Mutating a Minibinder Against a Roseateles Acetyltransferase

The target, a GNAT family acetyltransferase from Roseateles or possibly one domain of it: MQALLQHGPAAARPLGRGLGLHIAPLRPQDADALQRFVRGLSAHARYMRFQYGLRELSPTLLSRLTQIDQQDHVALAAWGGDEGRQLVADARYVRQGSSSDAEFALVVADDWQGQGLAHELLGRLMAHARRQGLKRLLGEVLWGNHAMLAMTRRLGGRLVVQAGHTSVVQVQFEL

The starting design, a 69-residue minibinder: MKKFKFRNRVILNKDGEIILKIRQYEDKGRYYVSIIRDNEIEGLFSEDEYPEVLEFLEKEVKDYIEVEE

Backbone model:
Amino acid sequence: MQALLQHGPAAARPLGRGLGLHIAPLRPQDADALQRFVRGLSAHARYMRFQYGLRELSPTLLSRLTQIDQQDHVALAAWGGDEGRQLVADARYVRQGSSSDAEFALVVADDWQGQGLAHELLGRLMAHARRQGLKRLLGEVLWGNHAMLAMTRRLGGRLVVQAGHTSVVQVQFEL
Amino acid sequence: MKKFKFRNRVILNKDGEIILKIRQYEDKGRYYVSIIRDNEIEGLFSEDEYPEVLEFLEKEVKDYIEVEE
């Protein structure tokens, strides 16, 4: 992926804590780090991302989220902490079948929220999706997740309320 | 400033058609308001933005009847 390589370690910017943050594609060997990241989220953050009560990913879900082709299923990880080895955010999309649409999801660890990391990750994810020829990114965001709704709207997302549905808003990005 | 209190409401035009829906949600002890037109959120405000909500409604709705759900 040329854009991520062009924006790899040289594009790392301080986004808060004064420690270098590093954004890179999630690797299959990052499964343990992803599980630690999920376990470390607040119950609120986990619920906002997964929409049900869980404390950690099942082995099946962990495999689905880490053993990915980085083509139809793309994931970006942000790394921080004292040694740059703590996964602090995950942003991803999955192409819907053979269509030009993909579904995205995003979560930022509680201590790194409110510092522009979600905006940066989603922007990078959209740029990658555009280069891959996708036409839309679609996401489902809980009504109570005001920060995510506001951020996606600022990035140009349309916030669509689907008839008969009561818990989520569909966010639509035209790429 | 008084806390803005919207219950779920609909705003009707003079012909009785729904032109806006208003929803209030709570997140981490804060309240926010979504204003919906044609199934799209066109206004998204926090509890600190009372004047902005009123200004939005006055700009977007000229001749309306408010109905409490």

The target site includes a loop carrying Trp143 and Gly144, helical residues such as His44, His146, Leu149 and Arg153, and a strand running from Arg158 toward Val161. The binder meets it mainly with its second, third and fourth strands. All structures and binding effects here are computed, not measured at the bench. Every mutation is in the binder, and each mutant is compared with the template, the best design so far.

What happens when D27H, K28Q, N39E and L44Q come together? Binder Asp27 hydrogen-bonds to target His44 and touches Gly144, while Lys28 rests on that same histidine. Binder Asn39 makes a backbone hydrogen bond with target Val161, and binder Leu44 lies against target His146, Leu149 and Ala150.

Prediction: The mutant ranks far lower, with no reliable pose. Polar glutamine may suit leucine's largely nonpolar patch poorly, but no single mutation can be blamed.

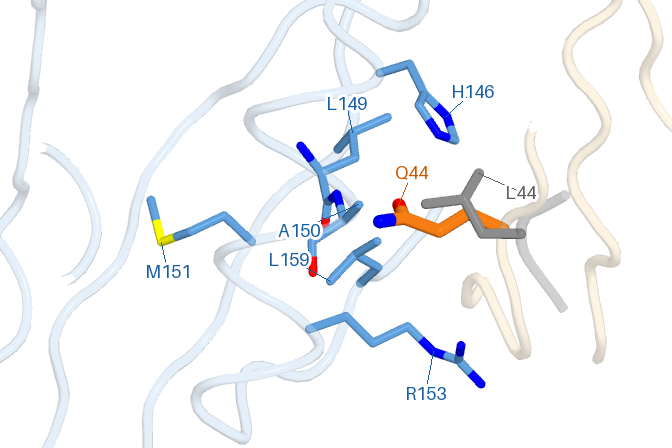
L44Q laid onto the template's pose near target His146, Leu149 and Ala150, with the old side chain gray, the new one orange and target residues blue. Throughout, dashed lines are the polar contacts of just the one model drawn; only those that persist from model to model count as bonds in the text.

What about K28R alone, where the binder's loop lysine leans on target His44?

Prediction: It outperforms the template in silico and replaces it. Arg28 keeps the contact and adds a hydrogen bond to His44, against which binder Asp27 now also packs. Arginine's broad guanidinium group probably offers a better-placed donor.

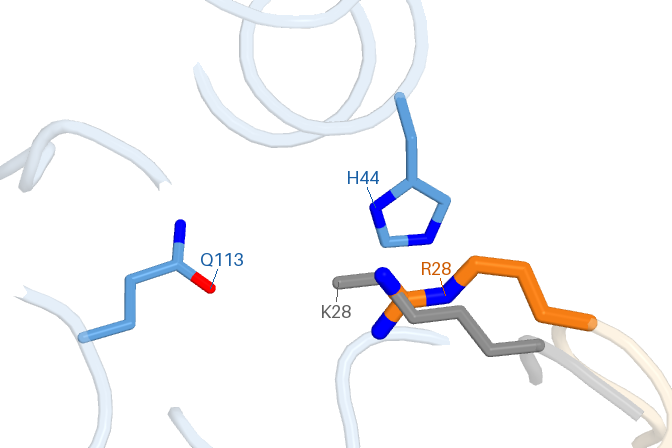
K28R with target His44 and Gln113.

How do Y25N and E40K fare? Binder Tyr25 packs against target Trp143, and binder Glu40 forms a salt bridge with target Arg158.

Prediction: The pair ranks far worse and cannot be placed with confidence. Losing an aromatic ring and setting a positive charge beside arginine are both plausible causes.

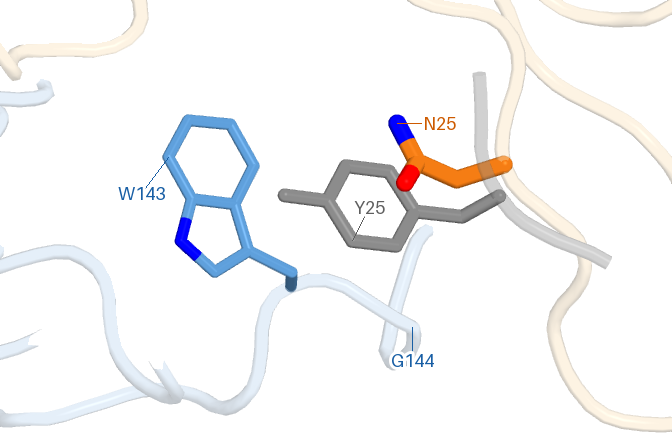
Y25N laid onto the template's pose, with target Trp143 and Gly144.

What does S34A do on the binder's third strand, where serine only grazes target Trp143?

Prediction: This mutant ranks higher and becomes the template. Ala34 packs against Trp143, whose ring likely prefers a methyl group to a hydroxyl. Binder Tyr25 gains contact with target His146 and Leu149, including a hydrogen bond to the histidine, while binder Asp27 lets go of target His44.

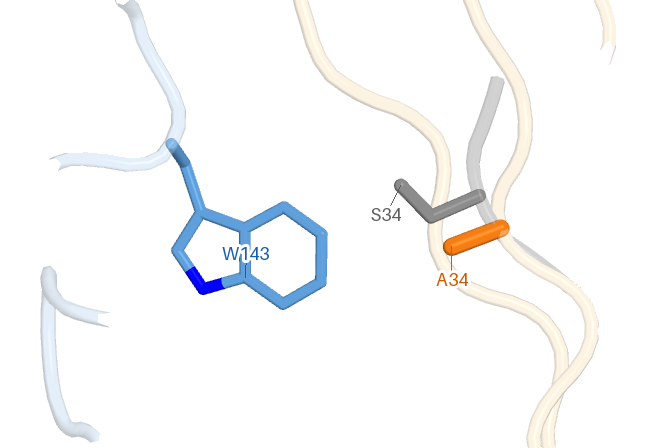
S34A with target Trp143.

Now what of E26A, D27E, A34M and E40R together? Binder Glu26 brushes target Trp143 and Gly144, and binder Asp27 touches target Gly144 and His146, bonding to the latter's backbone. Binder Ala34 sits on target Trp143, and binder Glu40 pairs with target Arg158.

Prediction: The combination underperforms badly in silico, yielding no dependable pose. Crowding at position 34 or repulsion at position 40 could contribute, though their effects cannot be separated.

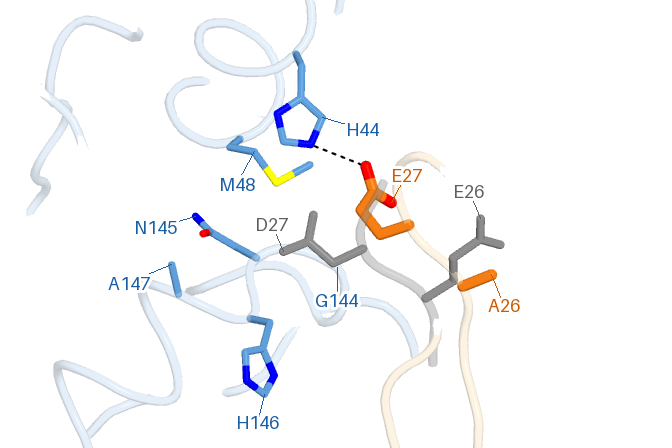
D27E and E26A with target His44, Gly144, Asn145 and His146.

What follows from R23A, which shortens a binder side chain lying against target Trp143?

Prediction: The ranking is essentially unchanged, and the template stays. Ala23 has no steady contact with the target, suggesting that the arginine's contribution is small.

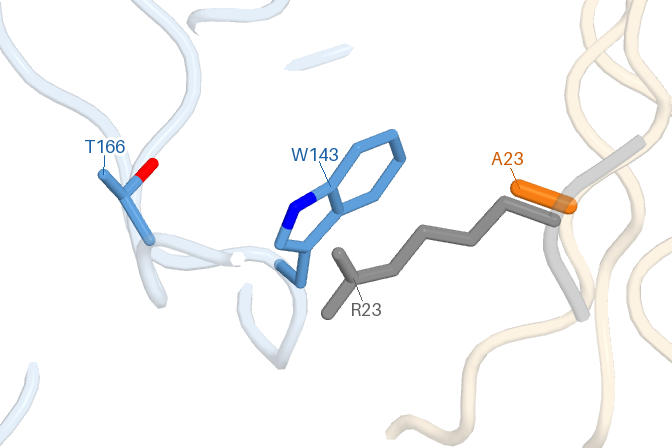
R23A with target Trp143 and Thr166.

And E40Y by itself, replacing the binder glutamate that packs and pairs with target Arg158?

Prediction: It ranks far lower, and no trustworthy pose emerges. This isolates position 40, where the lost salt bridge is a likely cause, although tyrosine's bulk may also matter.

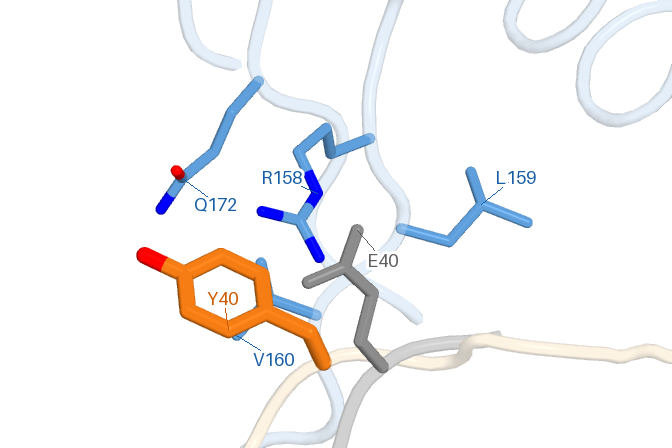
E40Y with target Arg158, Leu159 and Val160.

What does N39D do to the binder loop that bonds, backbone to backbone, with target Val161?

Prediction: The mutant ranks level with the template and is not carried forward. Asp39 keeps the bond, presumably because it does not depend on the side chain.

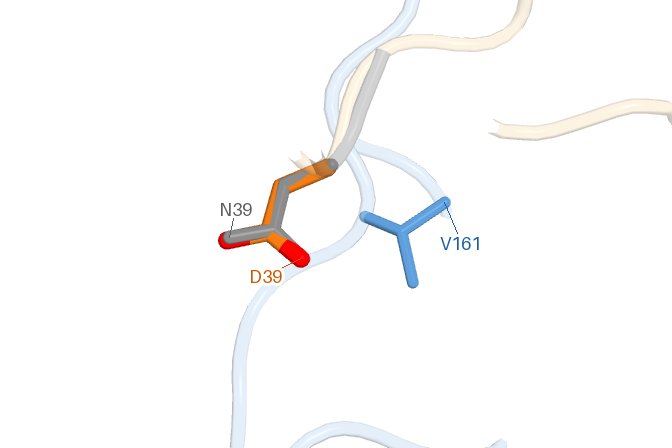
N39D with target Val161.

Where do R28E and E40M lead? Binder Arg28 lies on target His44, and binder Glu40 has its salt bridge to target Arg158.

Prediction: Together they rank much worse. Glu28 still touches His44 and Met40 still touches Arg158, but the salt bridge is gone. Contact alone seems insufficient, though the charge reversal at position 28 may share the blame.

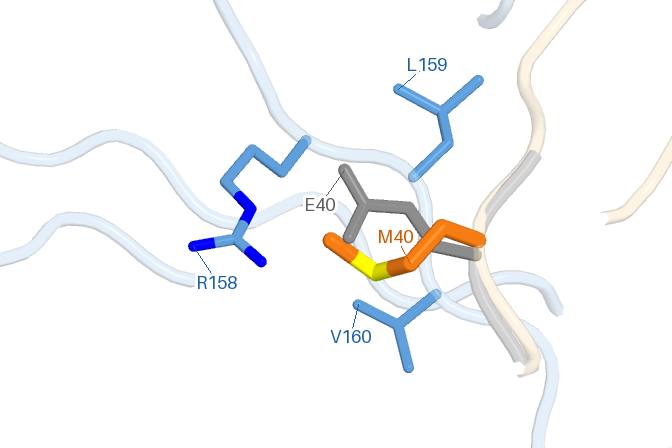
E40M with target Arg158, Leu159 and Val160.

How does I36K fare, given that the binder's isoleucine nestles against target Val161?

Prediction: It underperforms by a wide margin in silico, without a credible pose. Lysine probably brings charge into a nonpolar contact, where shedding its surrounding water is costly.

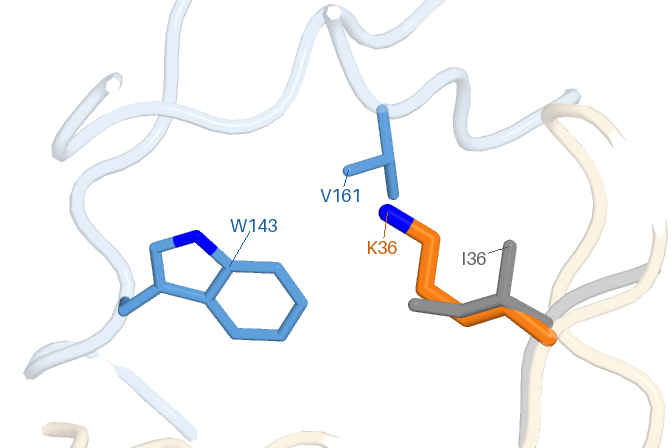
I36K laid onto the template's pose, with target Trp143 and Val161.

What about L44P on the binder's fourth strand, where leucine covers target His146 and Leu149?

Prediction: The mutant ranks lower. The pose shifts, leaving Pro44 against target Trp143 and Leu149. Binder Phe4 and Phe6 reach Trp143, but binder Tyr25 loses its packing on His146 and Leu149, and binder Asp27 leaves target Gly144. Proline, with its constrained backbone and missing amide hydrogen, may distort the strand.

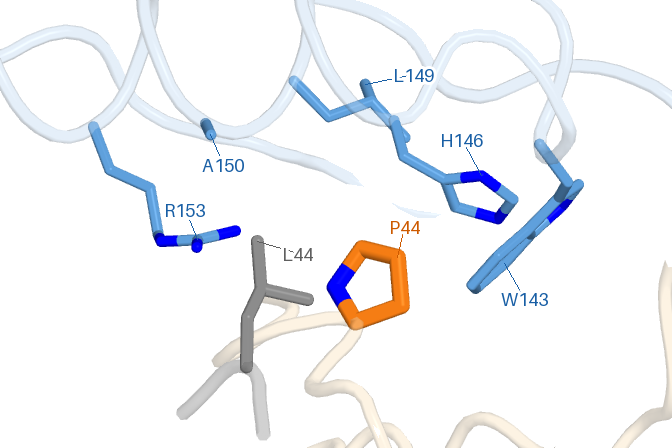
L44P with target Trp143, His146 and Leu149.

What comes of E26L, at a binder position that only skims target Trp143 and Gly144?

Prediction: Mutant and template rank about the same, so the template stands. Leu26 is just as marginal a contact, and its greasy side chain apparently finds little to cover.

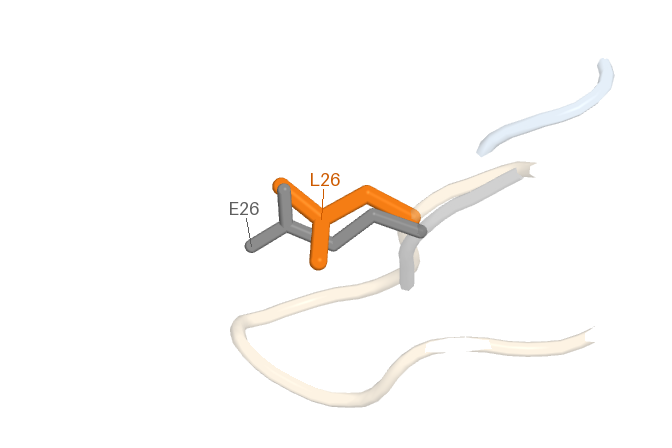
E26L, with no target residue near enough to draw.

And D27H alone? Binder Asp27 lies against target Gly144 and His146 and hydrogen-bonds to the His146 backbone.

Prediction: This one ranks worse. His27 touches Gly144, Asn145 and His146, but bonds to the backbone of Gly144 instead. A small carboxylate may better suit the backbone amide of His146, at the start of a helix.

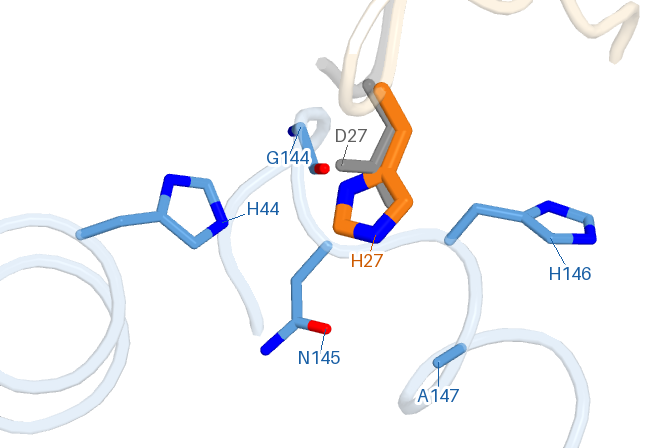
D27H with target Gly144, Asn145 and His146.

What happens with D27Q and E40D, at the binder's links to the target's His146 backbone and Arg158, respectively?

Prediction: They rank far below the template, and the pose becomes uncertain. Asp40 keeps the negative charge but may be too short to reach. Since Gln27 arrives with it, that remains an inference.

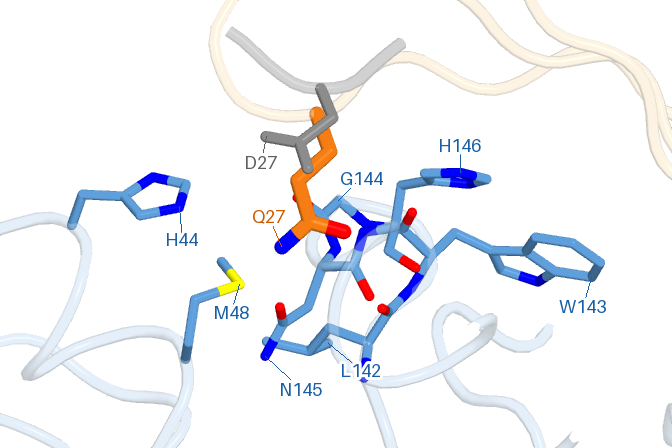
D27Q laid onto the template's pose, with target Gly144, Asn145 and His146.

How about N8R with E42I? Binder Asn8 has no lasting target contact, and binder Glu42 hydrogen-bonds through its backbone to target Arg153.

Prediction: The pair ranks better and becomes the template. Arg8 makes no steady contact, and Ile42 keeps the backbone bond. Isoleucine generally favors strands, but the contacts do not explain the gain or assign it to either mutation.

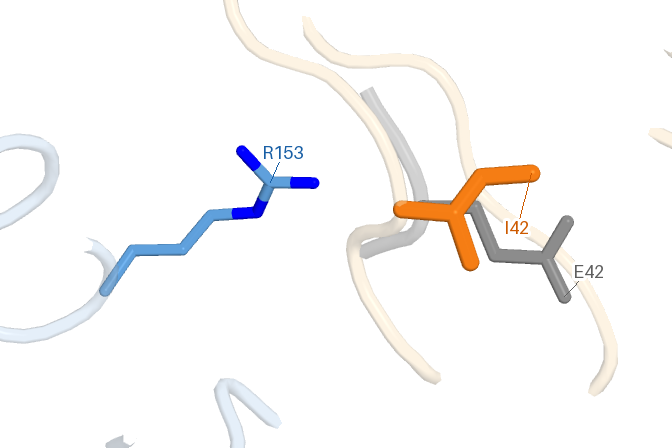
E42I with target Arg153.

What does R28Q do, where the binder's arginine both packs on and hydrogen-bonds to target His44?

Prediction: It underperforms the template in silico. Gln28 keeps the packing but not the hydrogen bond, and binder Arg23 loses a bond to the backbone of target Thr166. As with the original lysine, merely touching His44 appears less favorable than bonding to it.

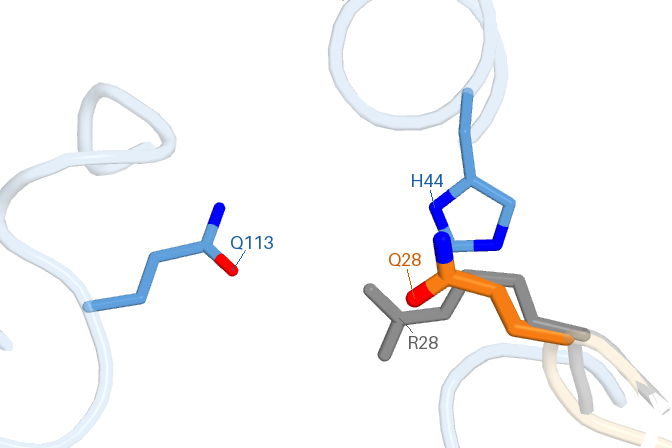
R28Q with target His44 and Gln113.

What of K5I, I18T, V53A and I65K, at binder positions that all lack steady contact with the target?

Prediction: The mutant ranks higher and takes over as template. Ile5 packs against target Trp143, while the other new residues still make no steady contact. Binder Met1 reaches target Ser167, and binder Lys2 touches target Tyr47 and bonds to it through the backbone, though binder Arg23 loses its bond to target Thr166. Extra nonpolar cover for Trp143 is a plausible reason, but no mutant isolates it.

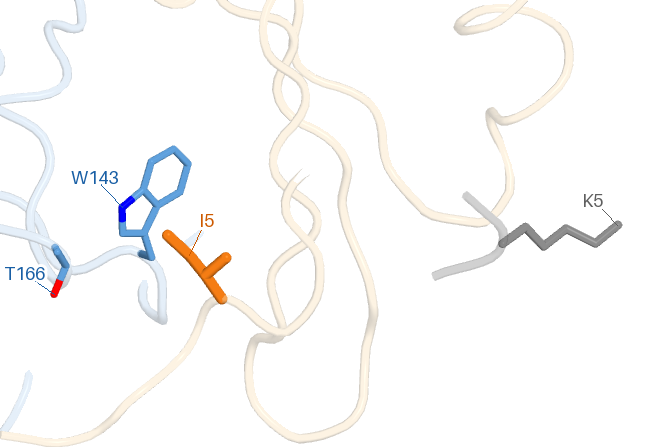
K5I with target Trp143 and Thr166, the old binder laid onto the new pose.

That mutant is the best overall, carrying K5I, N8R, I18T, K28R, S34A, E42I, V53A and I65K. It ranks far above the starting design, with a confidently predicted interface.

Its sequence: MKKFIFRRRVILNKDGETILKIRQYEDRGRYYVAIIRDNEIIGLFSEDEYPEALEFLEKEVKDYKEVEE

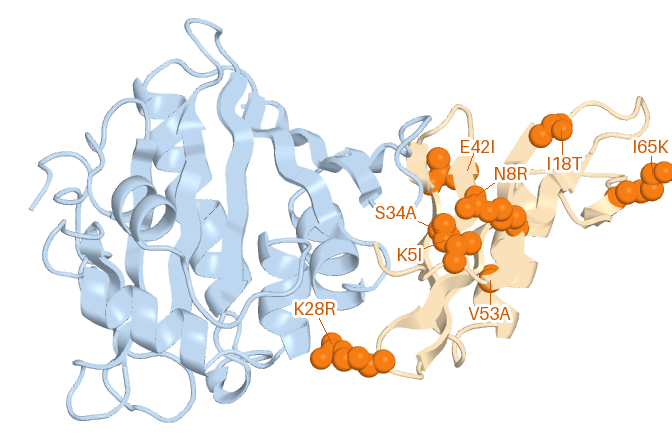
The final complex, with the target pale blue, the binder pale orange and side chains that differ from the start as orange spheres.

So what does this target want? The predictions favor nonpolar cover for its Trp143, supplied by binder Phe4, Ile5, Tyr25, Ala34 and Ile41, with alanine preferred to serine at position 34. They favor a hydrophobic binder residue at 36 against target Val161, and leucine at 44 against target His146 and Leu149. Binder residues 39, 41 and 42 make backbone hydrogen bonds with target Val161, Leu159 and Arg153, and the substitutions tried at 39 and 42 preserve theirs.

Among polar side chains, the predictions favor binder Glu40 for target Arg158, binder Asp27 for the target's His146 backbone, and binder Arg28 for target His44. Binder positions 23 and 26 appear tolerant. The changes to avoid are lysine at 36, proline at 44, histidine at 27, glutamine at 28 and replacement of Glu40, since every mutant lacking that glutamate ranks far lower.